Researcher: How can a binder cover exposed hydrophobic side chains while satisfying the charges of both signs around them? That is the problem at this largely helical site on a STAS/SEC14 domain-containing protein from Pontibacter.

The target sequence is: MEGDVFVTIKSHQTYIEAKWSGHITSCDIITASRVYLSLMQTHDCPDKLLNDKTDVTGDWSDANDWMEFEWLPQAVFAGLRFMAHVYSSNMFSRLSARDLYLRVTPRLQMQNFNNREEGLHWLLTCLPSEQEEEVR

The starting minibinder, of 73 residues, is: MSLAEQIMLIVKRLKAFLKKGPSEKEALKAAVEAQDEANEVAKNVSYEEKFRLLKLFMKEMKKELRKLKKAQQ

Modeller: The structures are computed rather than measured, so every effect on binding is a prediction. Each trial is compared with the reference, the best design so far.

Researcher: The binder's Val32, in helix 2, rests against target Arg98, and its Leu65, in helix 3, against target Met91 and Phe92. Which direction does binding move with Val32→Ser plus Leu65→Phe?

Modeller: Sharply downward in the prediction, with no reliable pose. Serine may give up packing, or phenylalanine may crowd its neighbours; their effects cannot be separated.

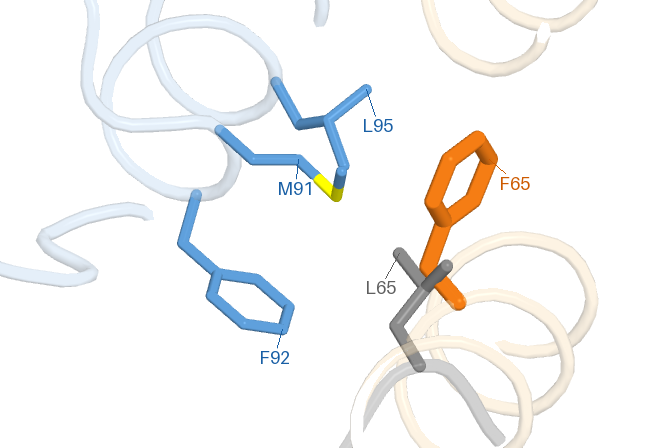
Leu65→Phe, with the old side chain gray, the new one orange, and target Met91, Phe92 and Leu95 blue. Only one of the repeated predictions is pictured each time, with dashes for its possible hydrogen bonds; a bond that most other predictions lack is treated as absent in the text.

Researcher: Binder Asp36, in helix 2, forms a salt bridge with target Arg98. Would Asp36→Gln bind any differently?

Modeller: Yes, far more weakly, as modelled, and no convincing complex emerges. A neutral amide probably cannot substitute for the short acid's charge pairing.

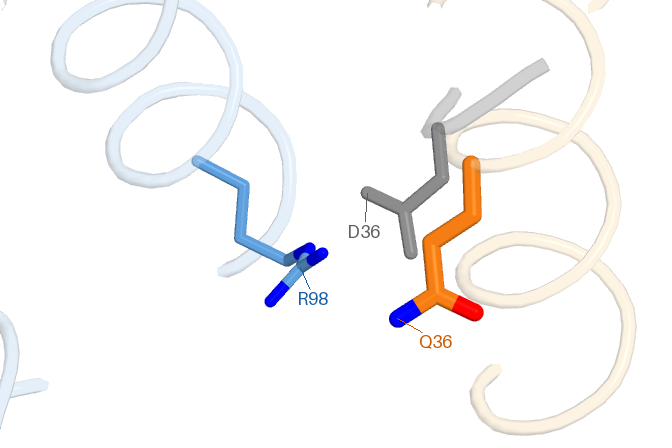
Asp36→Gln beside target Arg98.

Researcher: The binder's Ala31, in helix 2, touches target Leu95, and its Met58, in helix 3, touches target Asp99. What does Ala31→Ile with Met58→Tyr do to affinity?

Modeller: It greatly lowers predicted affinity and leaves the placement uncertain. Both replacements add bulk, so either might hold the helices off the target.

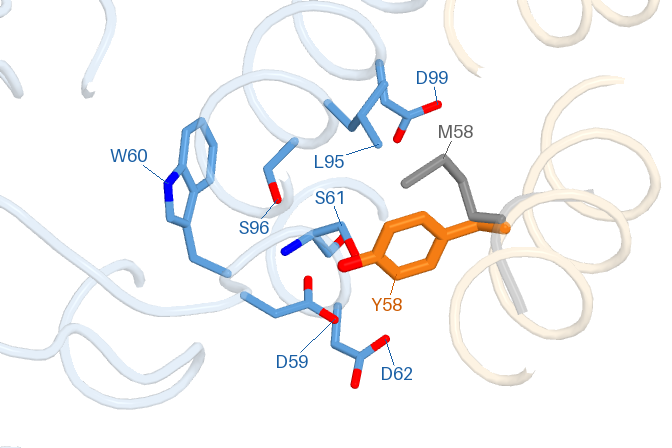
Met58→Tyr overlaid on the earlier pose, near target Leu95, Ser96 and Asp99.

Researcher: Binder Val32 lies against target Arg98, while binder Glu48, in helix 3, has no steady partner. Where does binding go with Val32→Glu and Glu48→Arg?

Modeller: Upward, by prediction, and both replacements enter the reference. Glu32 still leans on target Arg98, hydrogen-bonds to it through the backbone, and forms a salt bridge with target Arg94. Arg48 finds no lasting contact. An acid facing two arginines is the likelier explanation, though neither replacement is tested alone.

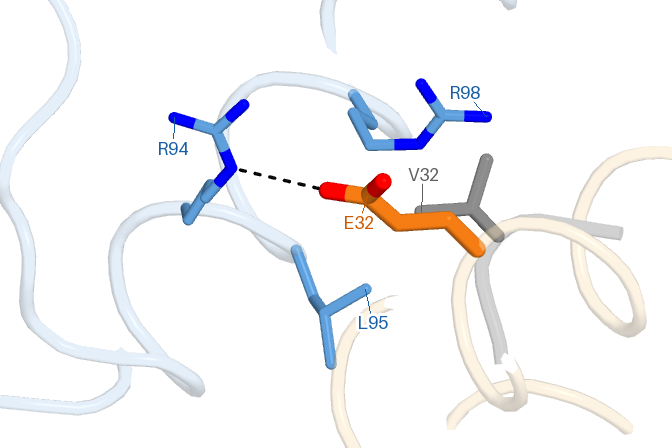
Val32→Glu with target Arg94, Leu95 and Arg98.

Researcher: The binder's Asp36 and Lys55, the latter in helix 3, pair with target Arg98 and Asp65 respectively. Would Asp36→His with Lys55→Met change binding?

Modeller: Yes, it is predicted to be much weaker, with no dependable pose. Giving up both salt bridges is a plausible cause, but the share of each is unknown.

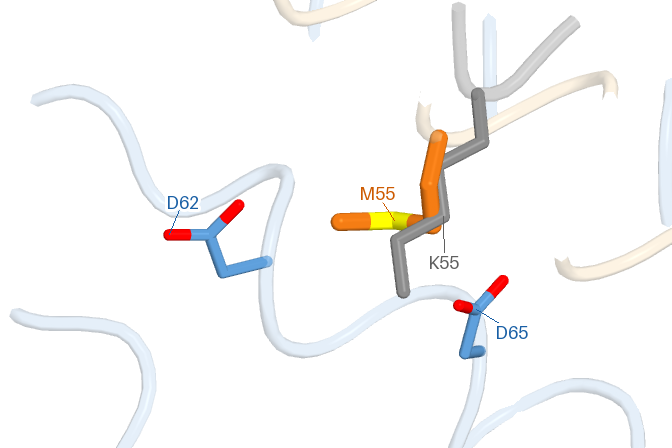
Lys55→Met near target Asp62 and Asp65.

Researcher: Binder Lys62, in helix 3, bridges target Asp59 and Asp62, hydrogen-bonds to target Ser61 and touches target Phe92. What does Lys62→Ser do together with Lys55→Gly, opposite target Asp65?

Modeller: Computed affinity falls, and the binder sits differently. Ser62 meets target Val5 and Phe6, hydrogen-bonding to the latter's backbone, while Gly55 grazes target Ile9. The lysines may help position helix 3 on the acidic patch, and glycine may also loosen that helix.

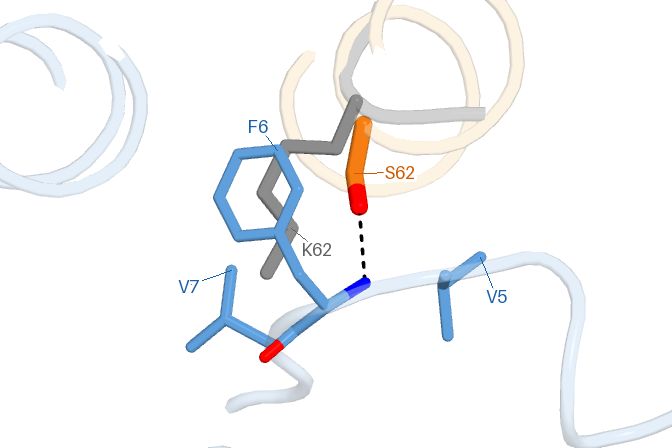
Lys62→Ser near target Val5, Phe6 and Val7, with the old binder overlaid on the variant's pose.

Researcher: Which way does binding move with Ala31→Val alone, where the binder meets target Leu95?

Modeller: Steeply downward in the model, which yields no trustworthy complex. Even a small branched side chain seems too much here, and valine also suits helices less well than alanine.

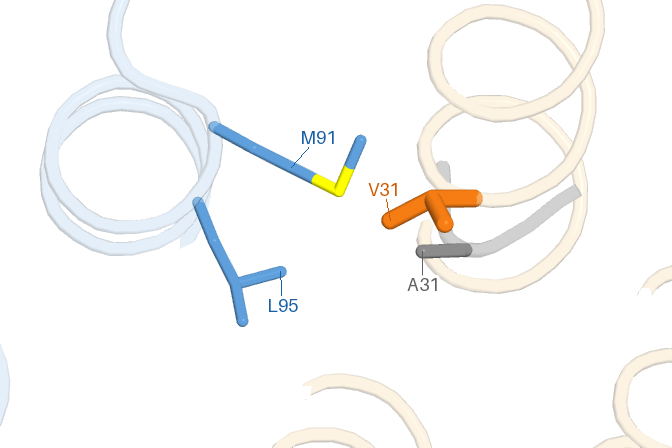
Ala31→Val beside target Met91 and Leu95.

Researcher: Binder Leu68, late in helix 3, makes no consistent target contact. Would Leu68→Trp bind differently from the reference?

Modeller: Yes, it is predicted to bind more strongly, so it is carried forward. Trp68 reaches target Met91, while binder Lys69 loses touch with target Met91 and Phe92. The broad indole probably covers hydrophobic surface beyond leucine's reach.

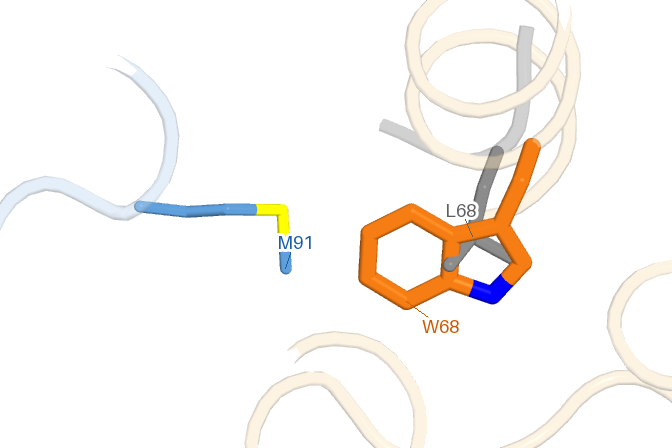
Leu68→Trp beside target Met91.

Researcher: What does Ala31→Tyr do to affinity, at the binder's contact with target Leu95?

Modeller: It lowers expected affinity severely, and no clear pose remains. Together with valine, this suggests a tight space that only a very small side chain fits.

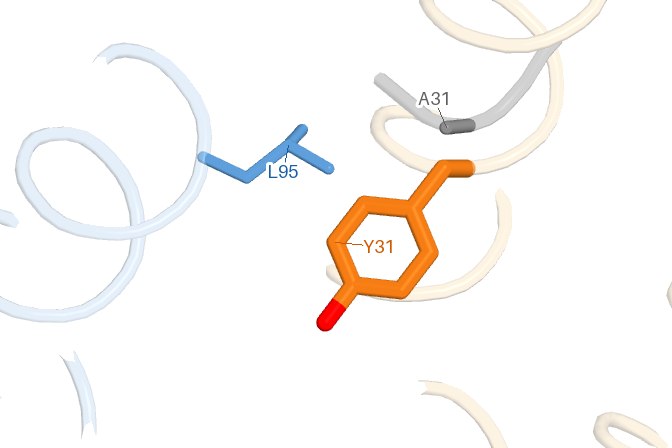
Ala31→Tyr beside target Leu95.

Researcher: Binder Phe51, in helix 3, lies against target Asp65 and Phe69. Which direction does binding take with Phe51→Ala?

Modeller: Strongly upward in the prediction, making this the reference. Ala51 still touches target Phe69. Binder Tyr47 leaves target Glu68 and Phe69 for target Arg107, and the binder's Glu24 and Met58 gain contact with target Met91 and Leu95 respectively. Removing the ring apparently lets the whole face settle more snugly.

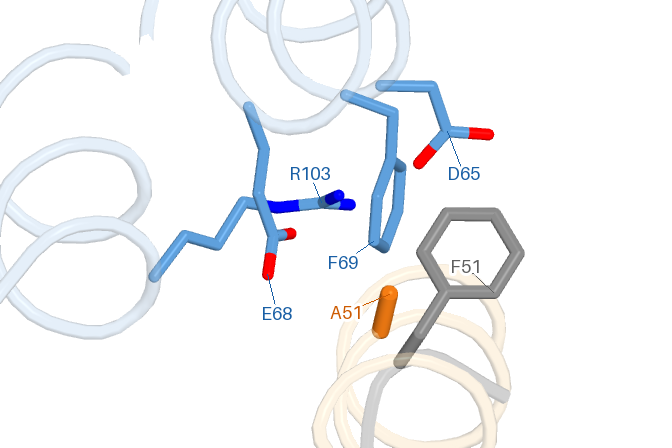
Phe51→Ala with target Asp65, Glu68, Phe69 and Arg103.

Researcher: With that alanine touching target Phe69, would Ala51→Arg bind any differently?

Modeller: Yes, much more weakly, as computed. Arg51 keeps that contact and adds a salt bridge to target Asp65. But binder Tyr47 returns from target Arg107 to target Phe69, and binder Met58 loses target Leu95. Bulk seems to undo the seating, at a cost the salt bridge cannot repay.

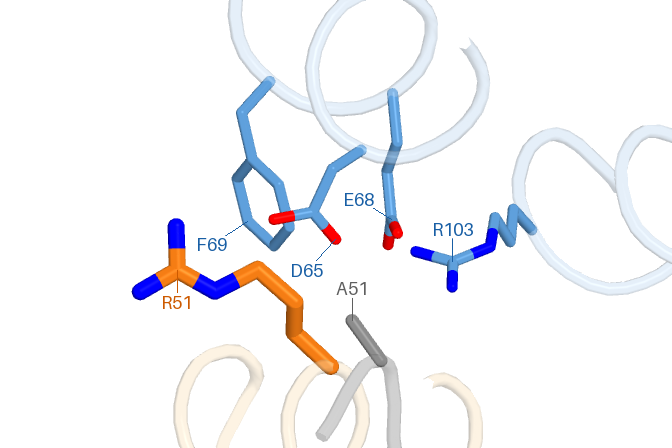
Ala51→Arg with target Asp65, Glu68, Phe69 and Arg103.

Researcher: Binder Asn39, in helix 2, rests on target Leu102. What does Asn39→Ala do to affinity?

Modeller: Nothing meaningful; predicted affinity holds steady, and the reference keeps asparagine. Alanine touches the same leucine, so the amide appears dispensable.

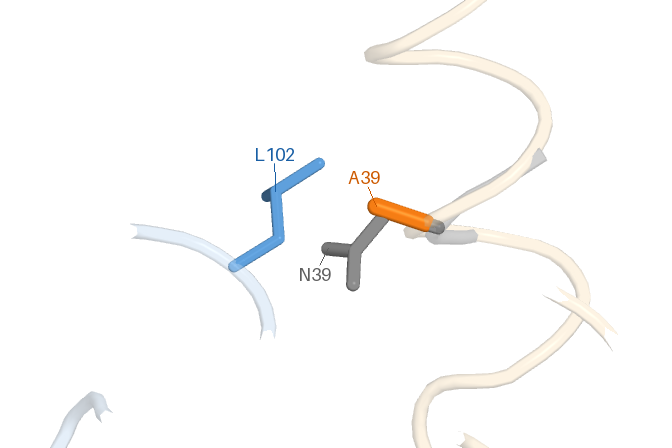
Asn39→Ala beside target Leu102.

Researcher: Where does binding go with Asp36→Glu, at the binder's salt bridge to target Arg98?

Modeller: Far downward, in the model. The bridge survives, but the binder's Glu32 and Gln35 lose their hydrogen bonds to target Arg98, and its Lys62 loses the bridge to target Asp62. The extra methylene probably displaces the network, so charge alone appears insufficient without the matching length.

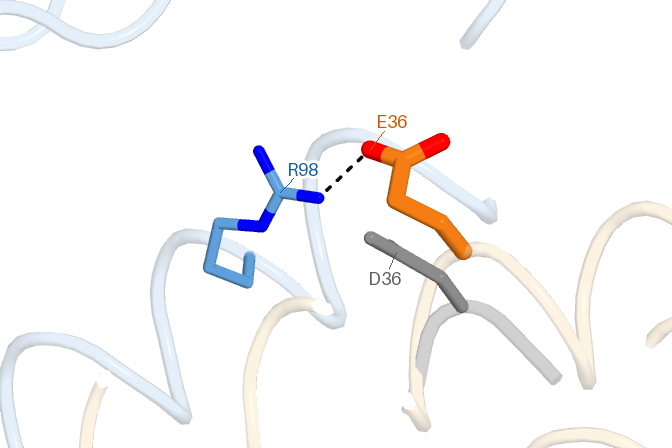
Asp36→Glu beside target Arg98.

Researcher: Binder Leu54, in helix 3, only brushes target Asp99, Leu102 and Arg103. Would Leu54→Phe alter binding?

Modeller: No, predicted binding is essentially the same, and leucine stays. The ring does settle against target Leu102 and Arg103; the contacts do not explain why that earns nothing.

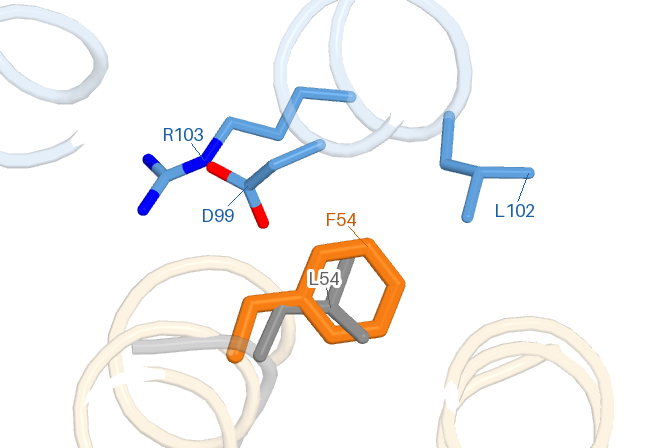
Leu54→Phe with target Asp99, Leu102 and Arg103.

Researcher: What does Leu65→Val do to affinity, where the binder covers target Met91 and Phe92?

Modeller: Computed affinity hardly changes, so the reference stands. Valine reaches both partners, although the binder's Glu24 and Trp68 lose target Met91. A smaller hydrophobic side chain seems adequate.

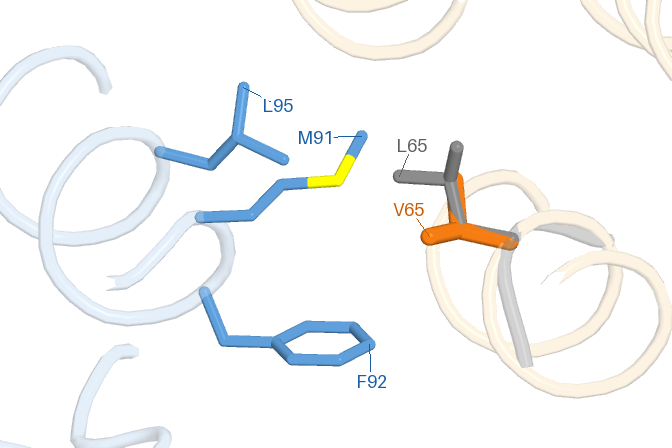
Leu65→Val with target Met91, Phe92 and Leu95.

Researcher: The binder's Glu24, in helix 2, touches target Met91, and its Ala51 touches target Phe69. Which way does binding move with Glu24→Gln and Ala51→Ile?

Modeller: Sharply downward, by prediction. Gln24 only skims target Ser89 and Met91, and Ile51 has no stable contact. Binder Tyr47 trades target Arg107 for a hydrogen bond to target Glu68, and binder Lys50 loses its hydrogen bond to the backbone of target Leu102. Bulk at position 51 would fit the earlier pattern, though Gln24 may contribute.

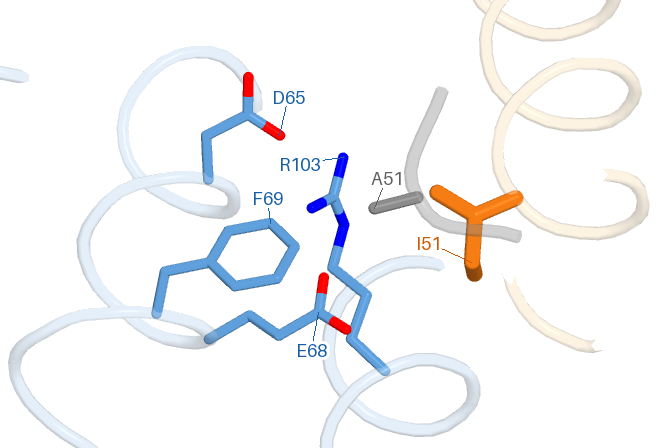
Ala51→Ile with target Asp65, Glu68, Phe69 and Arg103.

Researcher: Binder Arg66, in helix 3, pairs with target Asp59 and lies along target Phe92. Would Arg66→Leu bind any differently?

Modeller: No, the prediction stays about flat, and arginine remains. Leucine keeps the contact with target Phe92. The lost bridge may matter little because binder Lys62 also pairs with target Asp59.

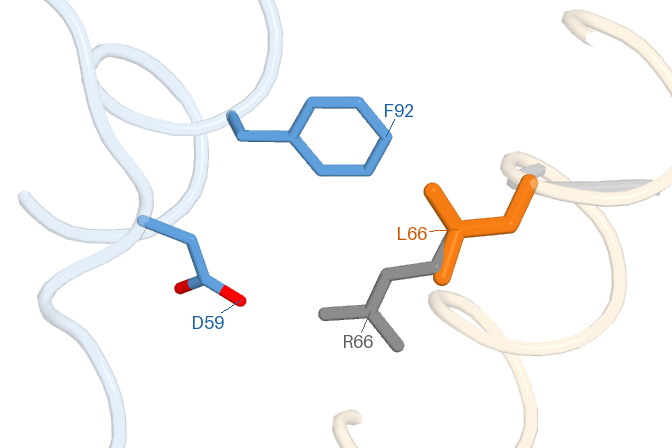
Arg66→Leu beside target Asp59 and Phe92.

Researcher: What does Lys55→His do to affinity, at the binder's salt bridge to target Asp65?

Modeller: Expected affinity holds steady, and the reference keeps lysine. His55 hydrogen-bonds to target Asp65, while binder Glu24 loses target Met91 and binder Lys62 loses target Phe92. A hydrogen bond seems able to stand in for this salt bridge.

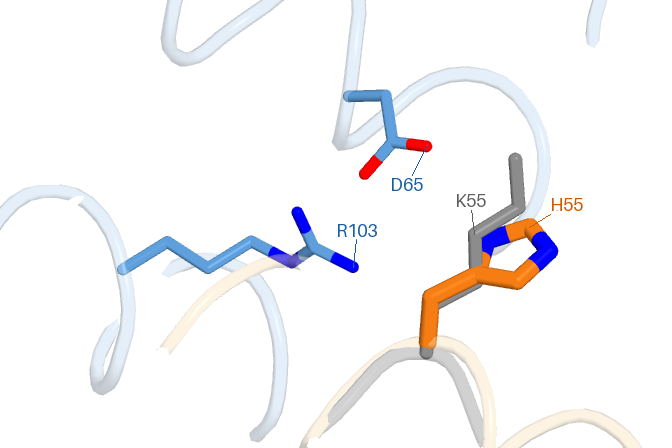
Lys55→His with target Asp65 and Arg103.

Researcher: Which design ranks best overall?

Modeller: The one carrying Val32→Glu, Glu48→Arg, Phe51→Ala and Leu68→Trp. It is predicted to bind far better than the start, with a confidently modelled interface.

Its sequence is: MSLAEQIMLIVKRLKAFLKKGPSEKEALKAAEEAQDEANEVAKNVSYREKARLLKLFMKEMKKELRKWKKAQQ

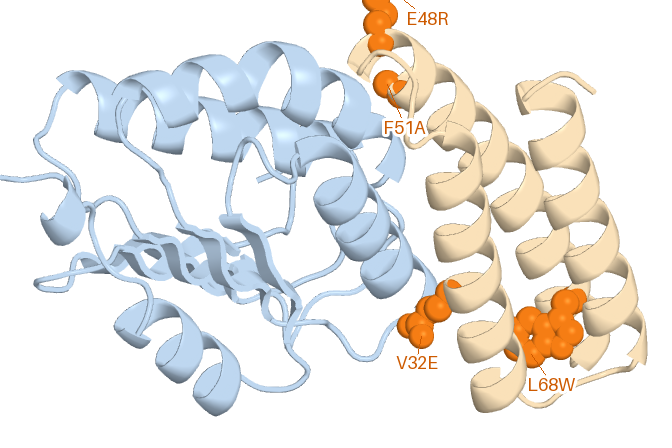
The whole final complex, with the target pale blue, the binder pale orange, and side chains that differ from the start as orange spheres.

Researcher: What does this target want from a binder?

Modeller: The predictions favor two helices seated closely over target Met91, Phe92 and Leu95. The binder's hydrophobic Leu28, Met58, Met61 and Leu65 cover that patch, and Trp68 extends the cover. Around it they favor complementary charges: binder Glu32 and the short Asp36 facing target Arg94 and Arg98, supported by hydrogen bonds from binder Gln35, and binder Lys62 facing target Asp59 and Asp62. Lysine or histidine serves at binder position 55, and positions 39, 54, 65 and 66 also show some latitude.

They favor alanine at binder positions 31 and 51, and disfavor bulk at either, even bulk that brings a salt bridge. They also argue against lengthening or neutralizing binder Asp36, and against removing the binder's Lys55 and Lys62 together.